Interviewer: Which surface does this nanobody cover on its target, an anti-anti-sigma factor from Actinophytocola?

Designer: One face of a helix, the exposed edge of a neighbouring strand, and residues toward the C terminus, a largely nonpolar patch bordered by arginines. Every structure and outcome here is a prediction, with nothing measured.

Interviewer: The target sequence is: MTSTGPEKSSPVTILIDGASGISVTGILDATTLPELNRAVLEFFDRAAGSEIDVLTLDLSTVSACDGAASAAVRHAQSVCADRAMALRVVPSEAVRQVMAPRR

The starting nanobody is: QVQLVESGGGSVQAGGSLRLSCVASGDTDSIQTLGWFRQAPGKEREGVAALIVFFGTTYYADSVKGRFTVSLDNAKNTVYLQMNSLKPEDTALYYCAAGLYITPRLLVASEYQYWGQGTQVTVSA

Numbering is sequential along each chain. What about L to I at position 100 with I to L at position 102, both in the nanobody's CDR3?

Designer: L100 only grazes the target's R88. I102 rests against the target's Q77 and L87, and its backbone hydrogen-bonds to that of L87. The mutant is predicted to bind far worse. I100 still grazes R88, but L102 loses Q77, and the binder's Q32 slips off R88. Shifting the branch point at 102 may spoil the fit, though either mutation could contribute.

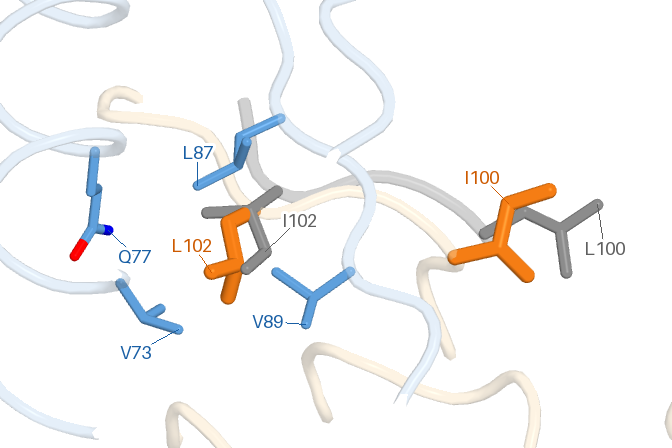
I to L at position 102 and L to I at position 100 near target V73, Q77, L87 and V89, with old side chains gray, new ones orange and the target blue. Only one of the repeated predictions is pictured each time, with dashes for its possible hydrogen bonds; some don't hold up in repeat predictions, and the text doesn't count them.

Interviewer: And I to V at position 102 alone?

Designer: Replacing the isoleucine that spans Q77 and L87 gives weaker predicted binding. Valine keeps Q77 and the backbone bond but no longer packs against L87, and the binder's F54 loses the target's V95. Valine is probably a carbon too short.

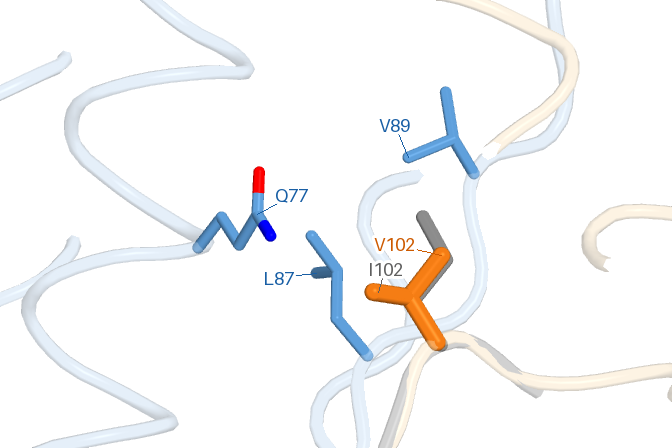
I to V at position 102, with target Q77, L87 and V89.

Interviewer: What about F to P at position 54 with Y to K at position 101?

Designer: F54, in CDR2, covers the target's V73, V89, V95 and M99, while Y101 lies against its V54 and R88. This mutant scores below the parent sequence. P54 reaches only V89, K101 only A86, and the binder's F55 loses the target's S70 and R74. Reduced nonpolar coverage is a plausible cause.

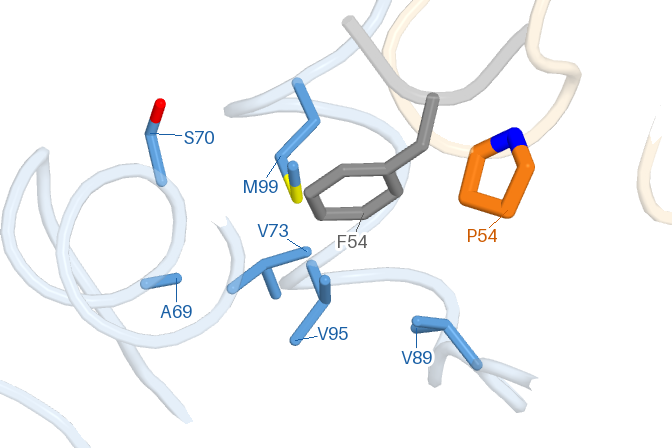
F to P at position 54, with target V73, V89, V95 and M99.

Interviewer: Suppose we take F to K at position 54 and I to L at position 102.

Designer: That replaces the ring on the valine and methionine patch and the side chain on Q77 and L87. Predicted binding is far weaker. No reliable pose emerges. A charge would suit that greasy patch poorly, but L102 also appears in another poor mutant, so lysine cannot take all the blame.

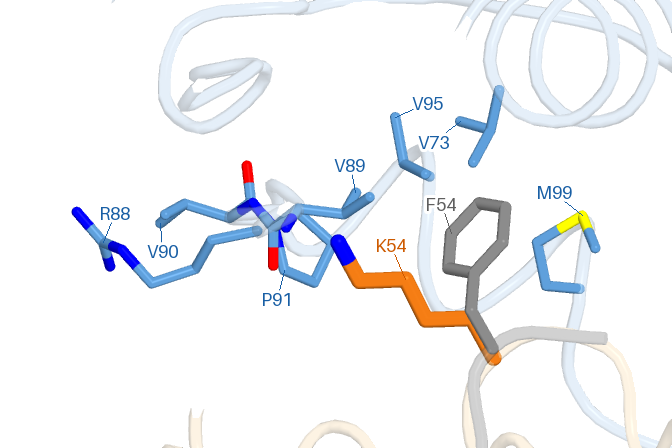
F to K at position 54, overlaid on the parent sequence's pose, with target V73, V89, V95 and M99.

Interviewer: How does I to S at position 102 fare?

Designer: Giving up isoleucine's contacts with Q77 and L87 is predicted to be very harmful. The complex has no dependable pose. Serine could in principle make the same backbone bond, which suggests the nonpolar side chain matters too.

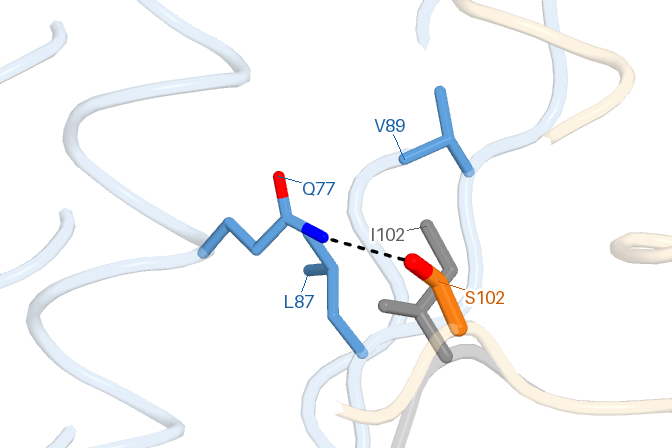
I to S at position 102, with target Q77, L87 and V89.

Interviewer: What about F to W at position 54 with F to M at position 55?

Designer: F54 covers the nonpolar patch, and F55 leans on the target helix at S70, V73 and R74. The mutant scores about level, so the parent sequence stays. W54 touches V89 and P91, M55 touches V73, R74 and M99, and the binder's Y59 gains a hydrogen bond to Q77. Gains and losses may cancel.

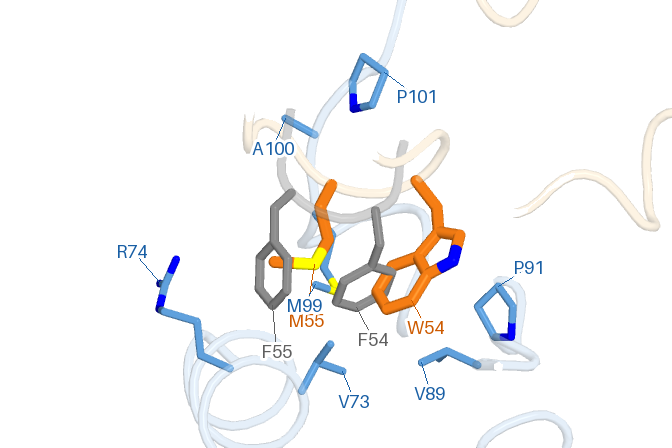
F to W at position 54 and F to M at position 55, with target V73, R74, V89, P91 and M99.

Interviewer: And T to I at position 28 with F to L at position 54?

Designer: T28, in CDR1, has no stable contact, whereas F54 touches V73, V89, V95 and M99. The modelled interaction gets stronger, and both mutations enter the parent sequence. I28 also lacks a stable contact, L54 settles on V89, P91 and M99, and F55 loses S70. Leucine may fit the patch more easily, but neither mutation is tested alone.

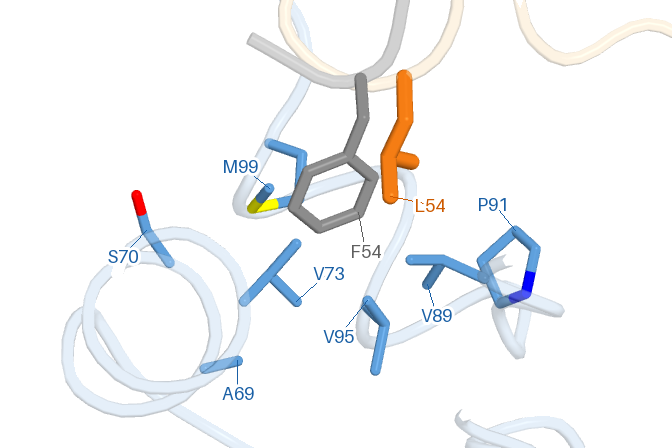
F to L at position 54, with target V73, V89, P91 and M99.

Interviewer: What of Q to N at position 32 with Y to V at position 101?

Designer: Q32 lies against the target's R88 and hydrogen-bonds to the V89 backbone, and Y101 now covers the target's V54, A86 and R88. The pair is predicted to bind worse. N32 keeps the bond but loses R88, V101 misses V54, and the binder's P104 loses A81. The shorter side chains probably cover too little of the strands.

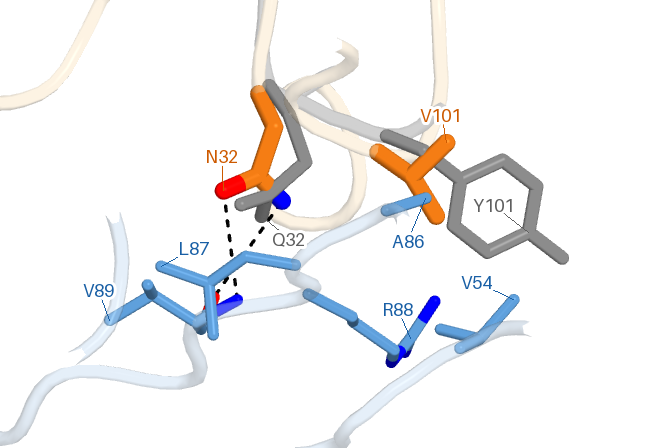
Y to V at position 101 and Q to N at position 32, with target V54, A86, R88 and V89.

Interviewer: How about F to L at position 55?

Designer: In the current parent sequence, F55 touches V73, R74 and M99. The mutant is predicted to bind far better and becomes the parent sequence. L55 touches the same residues, so the contacts do not explain the gain. Perhaps leucine sits against the helix more comfortably than a flat ring.

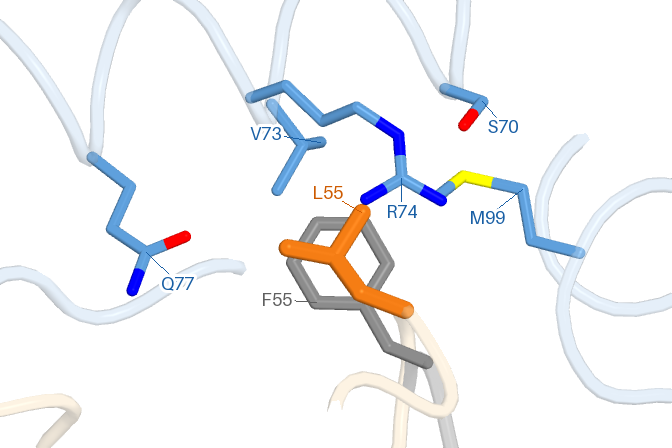
F to L at position 55, with target V73, R74 and M99.

Interviewer: And I to D at position 28?

Designer: I28 just brushes the target's R102. The mutation is predicted to be harmless, but brings no gain and is not kept. Aspartate also only brushes R102, so the position seems too peripheral for charge to matter.

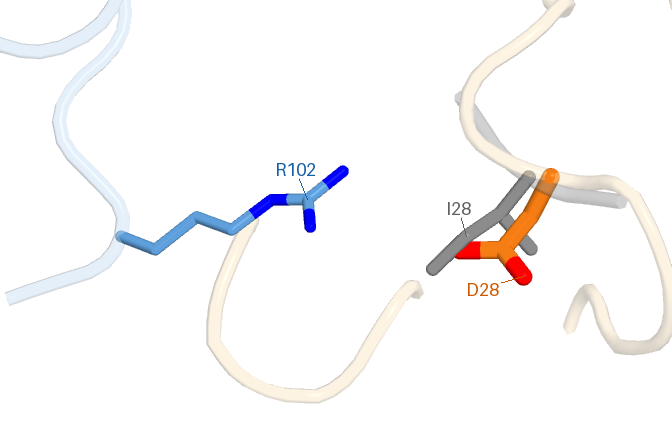
I to D at position 28, with target R102.

Interviewer: What about T to E at position 57 with I to M at position 102?

Designer: T57 hydrogen-bonds to the target's R74, and I102 sits on Q77 and L87. The modelled interaction gets much weaker. E57 forms a salt bridge with R74, but M102, while keeping L87, trades Q77 for V89. The binder's Y59 also loses its bond to Q77, and P104 loses M85. I suspect methionine's shape, though the effects cannot be separated.

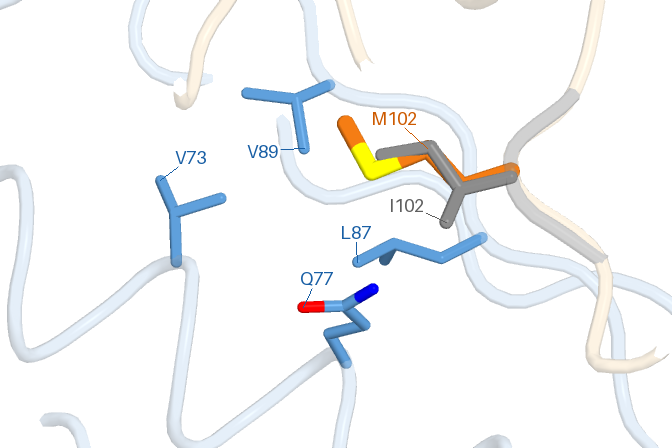
I to M at position 102, with target V73, Q77, L87 and V89.

Interviewer: And I to W at position 102?

Designer: Again the starting contacts are Q77 and L87. This mutant scores far below the parent sequence. Tryptophan keeps both and adds V73 and V89, but the binder's L55 loses V73 and M99, and P104 loses M85. The bulky ring probably crowds its neighbours off the target.

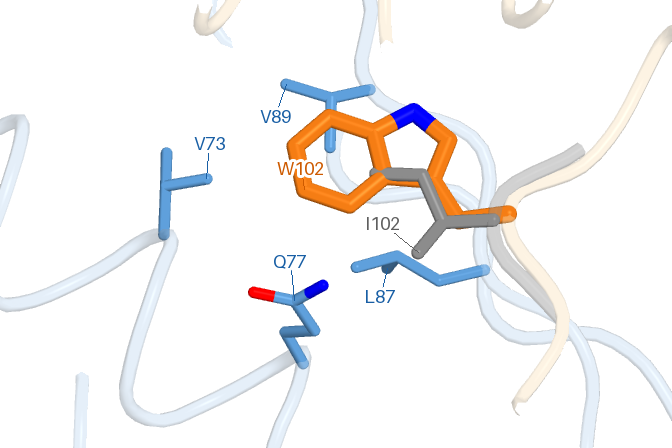
I to W at position 102, with target V73, Q77, L87 and V89.

Interviewer: What does P to F at position 104 do?

Designer: P104 rests on the target's A81, A84 and M85. Predicted binding is about unchanged, and proline stays. F104 keeps both alanines and loses M85, suggesting that this edge has room for a larger group without rewarding it.

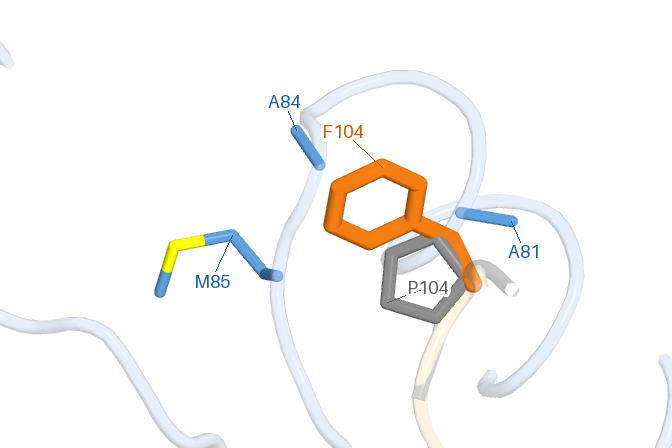
P to F at position 104, with target A81, A84 and M85.

Interviewer: How about I to Y at position 52 with P to V at position 104?

Designer: I52 hardly reaches Q77, while P104 covers A81, A84 and M85. Together the mutations are predicted to be very harmful. Y52 presses on Q77 and hydrogen-bonds to it, Y59 loses its own bond there, and V104 retains only A81. Disturbance around Q77, lost edge packing, or both could be responsible.

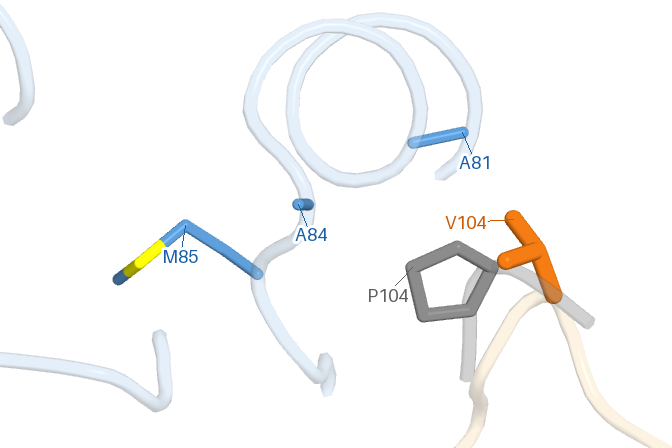
P to V at position 104, with target A81, A84 and M85.

Interviewer: And Y to S at position 59?

Designer: Y59 hydrogen-bonds to Q77. The mutant scores about the same as the parent sequence, which stays. Serine makes no lasting contact, so that bond appears to contribute little.

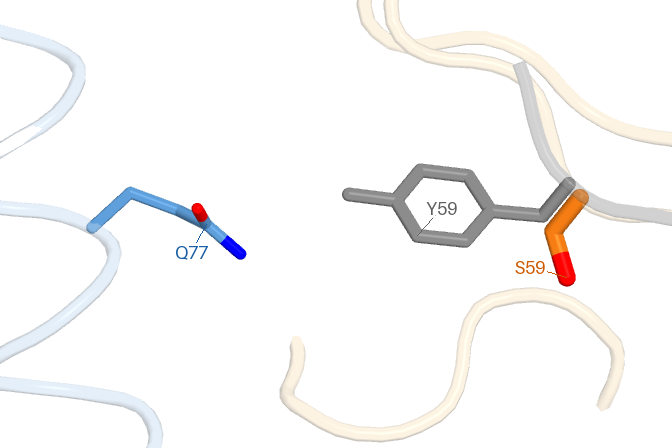
Y to S at position 59, with target Q77.

Interviewer: What about L to I at position 55 with I to V at position 102?

Designer: L55 touches V73, R74 and M99, and I102 touches Q77 and L87. Predicted binding is weaker. I55 gains a backbone hydrogen bond to R74 but loses M99, and V102 loses Q77. The binder's I52 now packs against Q77, while P104 leaves A81. Valine at 102 is unfavorable alone, so it could account for the drop.

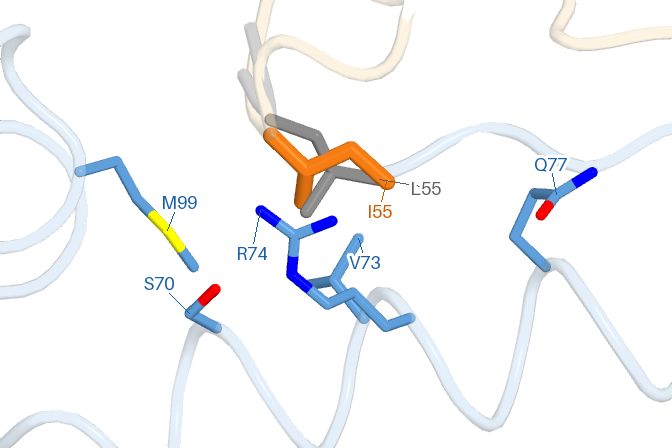
L to I at position 55, with target V73, R74 and M99.

Interviewer: And I to N at position 52?

Designer: I52 makes only glancing contact with Q77. The mutant is predicted to bind worse and is not kept. Asparagine gains a hydrogen bond to Q77, so the contacts do not explain the loss. Isoleucine might help support the binder's own loops.

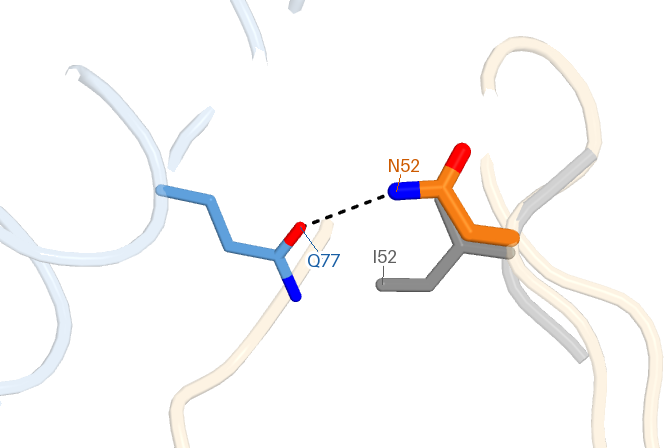
I to N at position 52, with target Q77.

Interviewer: Which design comes out best overall?

Designer: The one carrying T to I at position 28, F to L at position 54 and F to L at position 55. It is predicted to bind far better than the start, with a confidently modelled interface.

Its sequence is: QVQLVESGGGSVQAGGSLRLSCVASGDIDSIQTLGWFRQAPGKEREGVAALIVLLGTTYYADSVKGRFTVSLDNAKNTVYLQMNSLKPEDTALYYCAAGLYITPRLLVASEYQYWGQGTQVTVSA

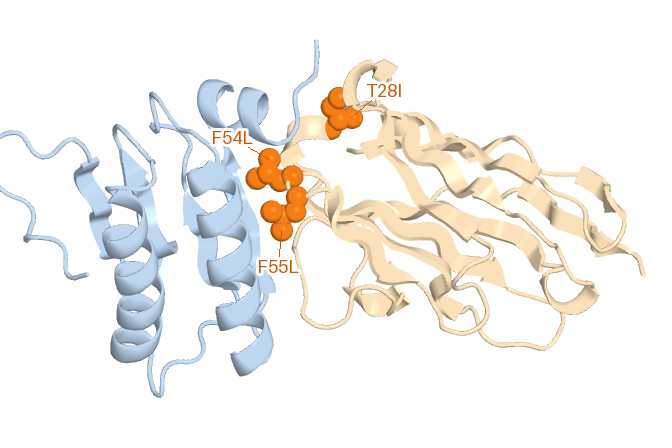
The whole final complex, with the target pale blue, the binder pale orange and the changed side chains as orange spheres.

Interviewer: What does this target want from a binder?

Designer: The predictions favor medium-sized nonpolar side chains at the centre. That means isoleucine at 102, against Q77 and L87 and backbone-bonded to the strand edge, and leucine at 55, against V73, R74 and M99. Leucine at 54, over V89, P91 and M99, also appears favorable, as do Q32 and Y101 flanking R88, though that evidence comes from paired mutations.

At the rim, the binder's D29 forms modelled salt bridges with the target's R96 and R102, but their value is untested. Positions 28 and 59 tolerate the single changes tried, and 104 accepts phenylalanine.

The predictions argue against shrinking, enlarging or reshaping I102, against replacing I52 with a polar residue, and tentatively against proline or lysine at 54. They also suggest not trading snug nonpolar packing for an extra hydrogen bond or salt bridge.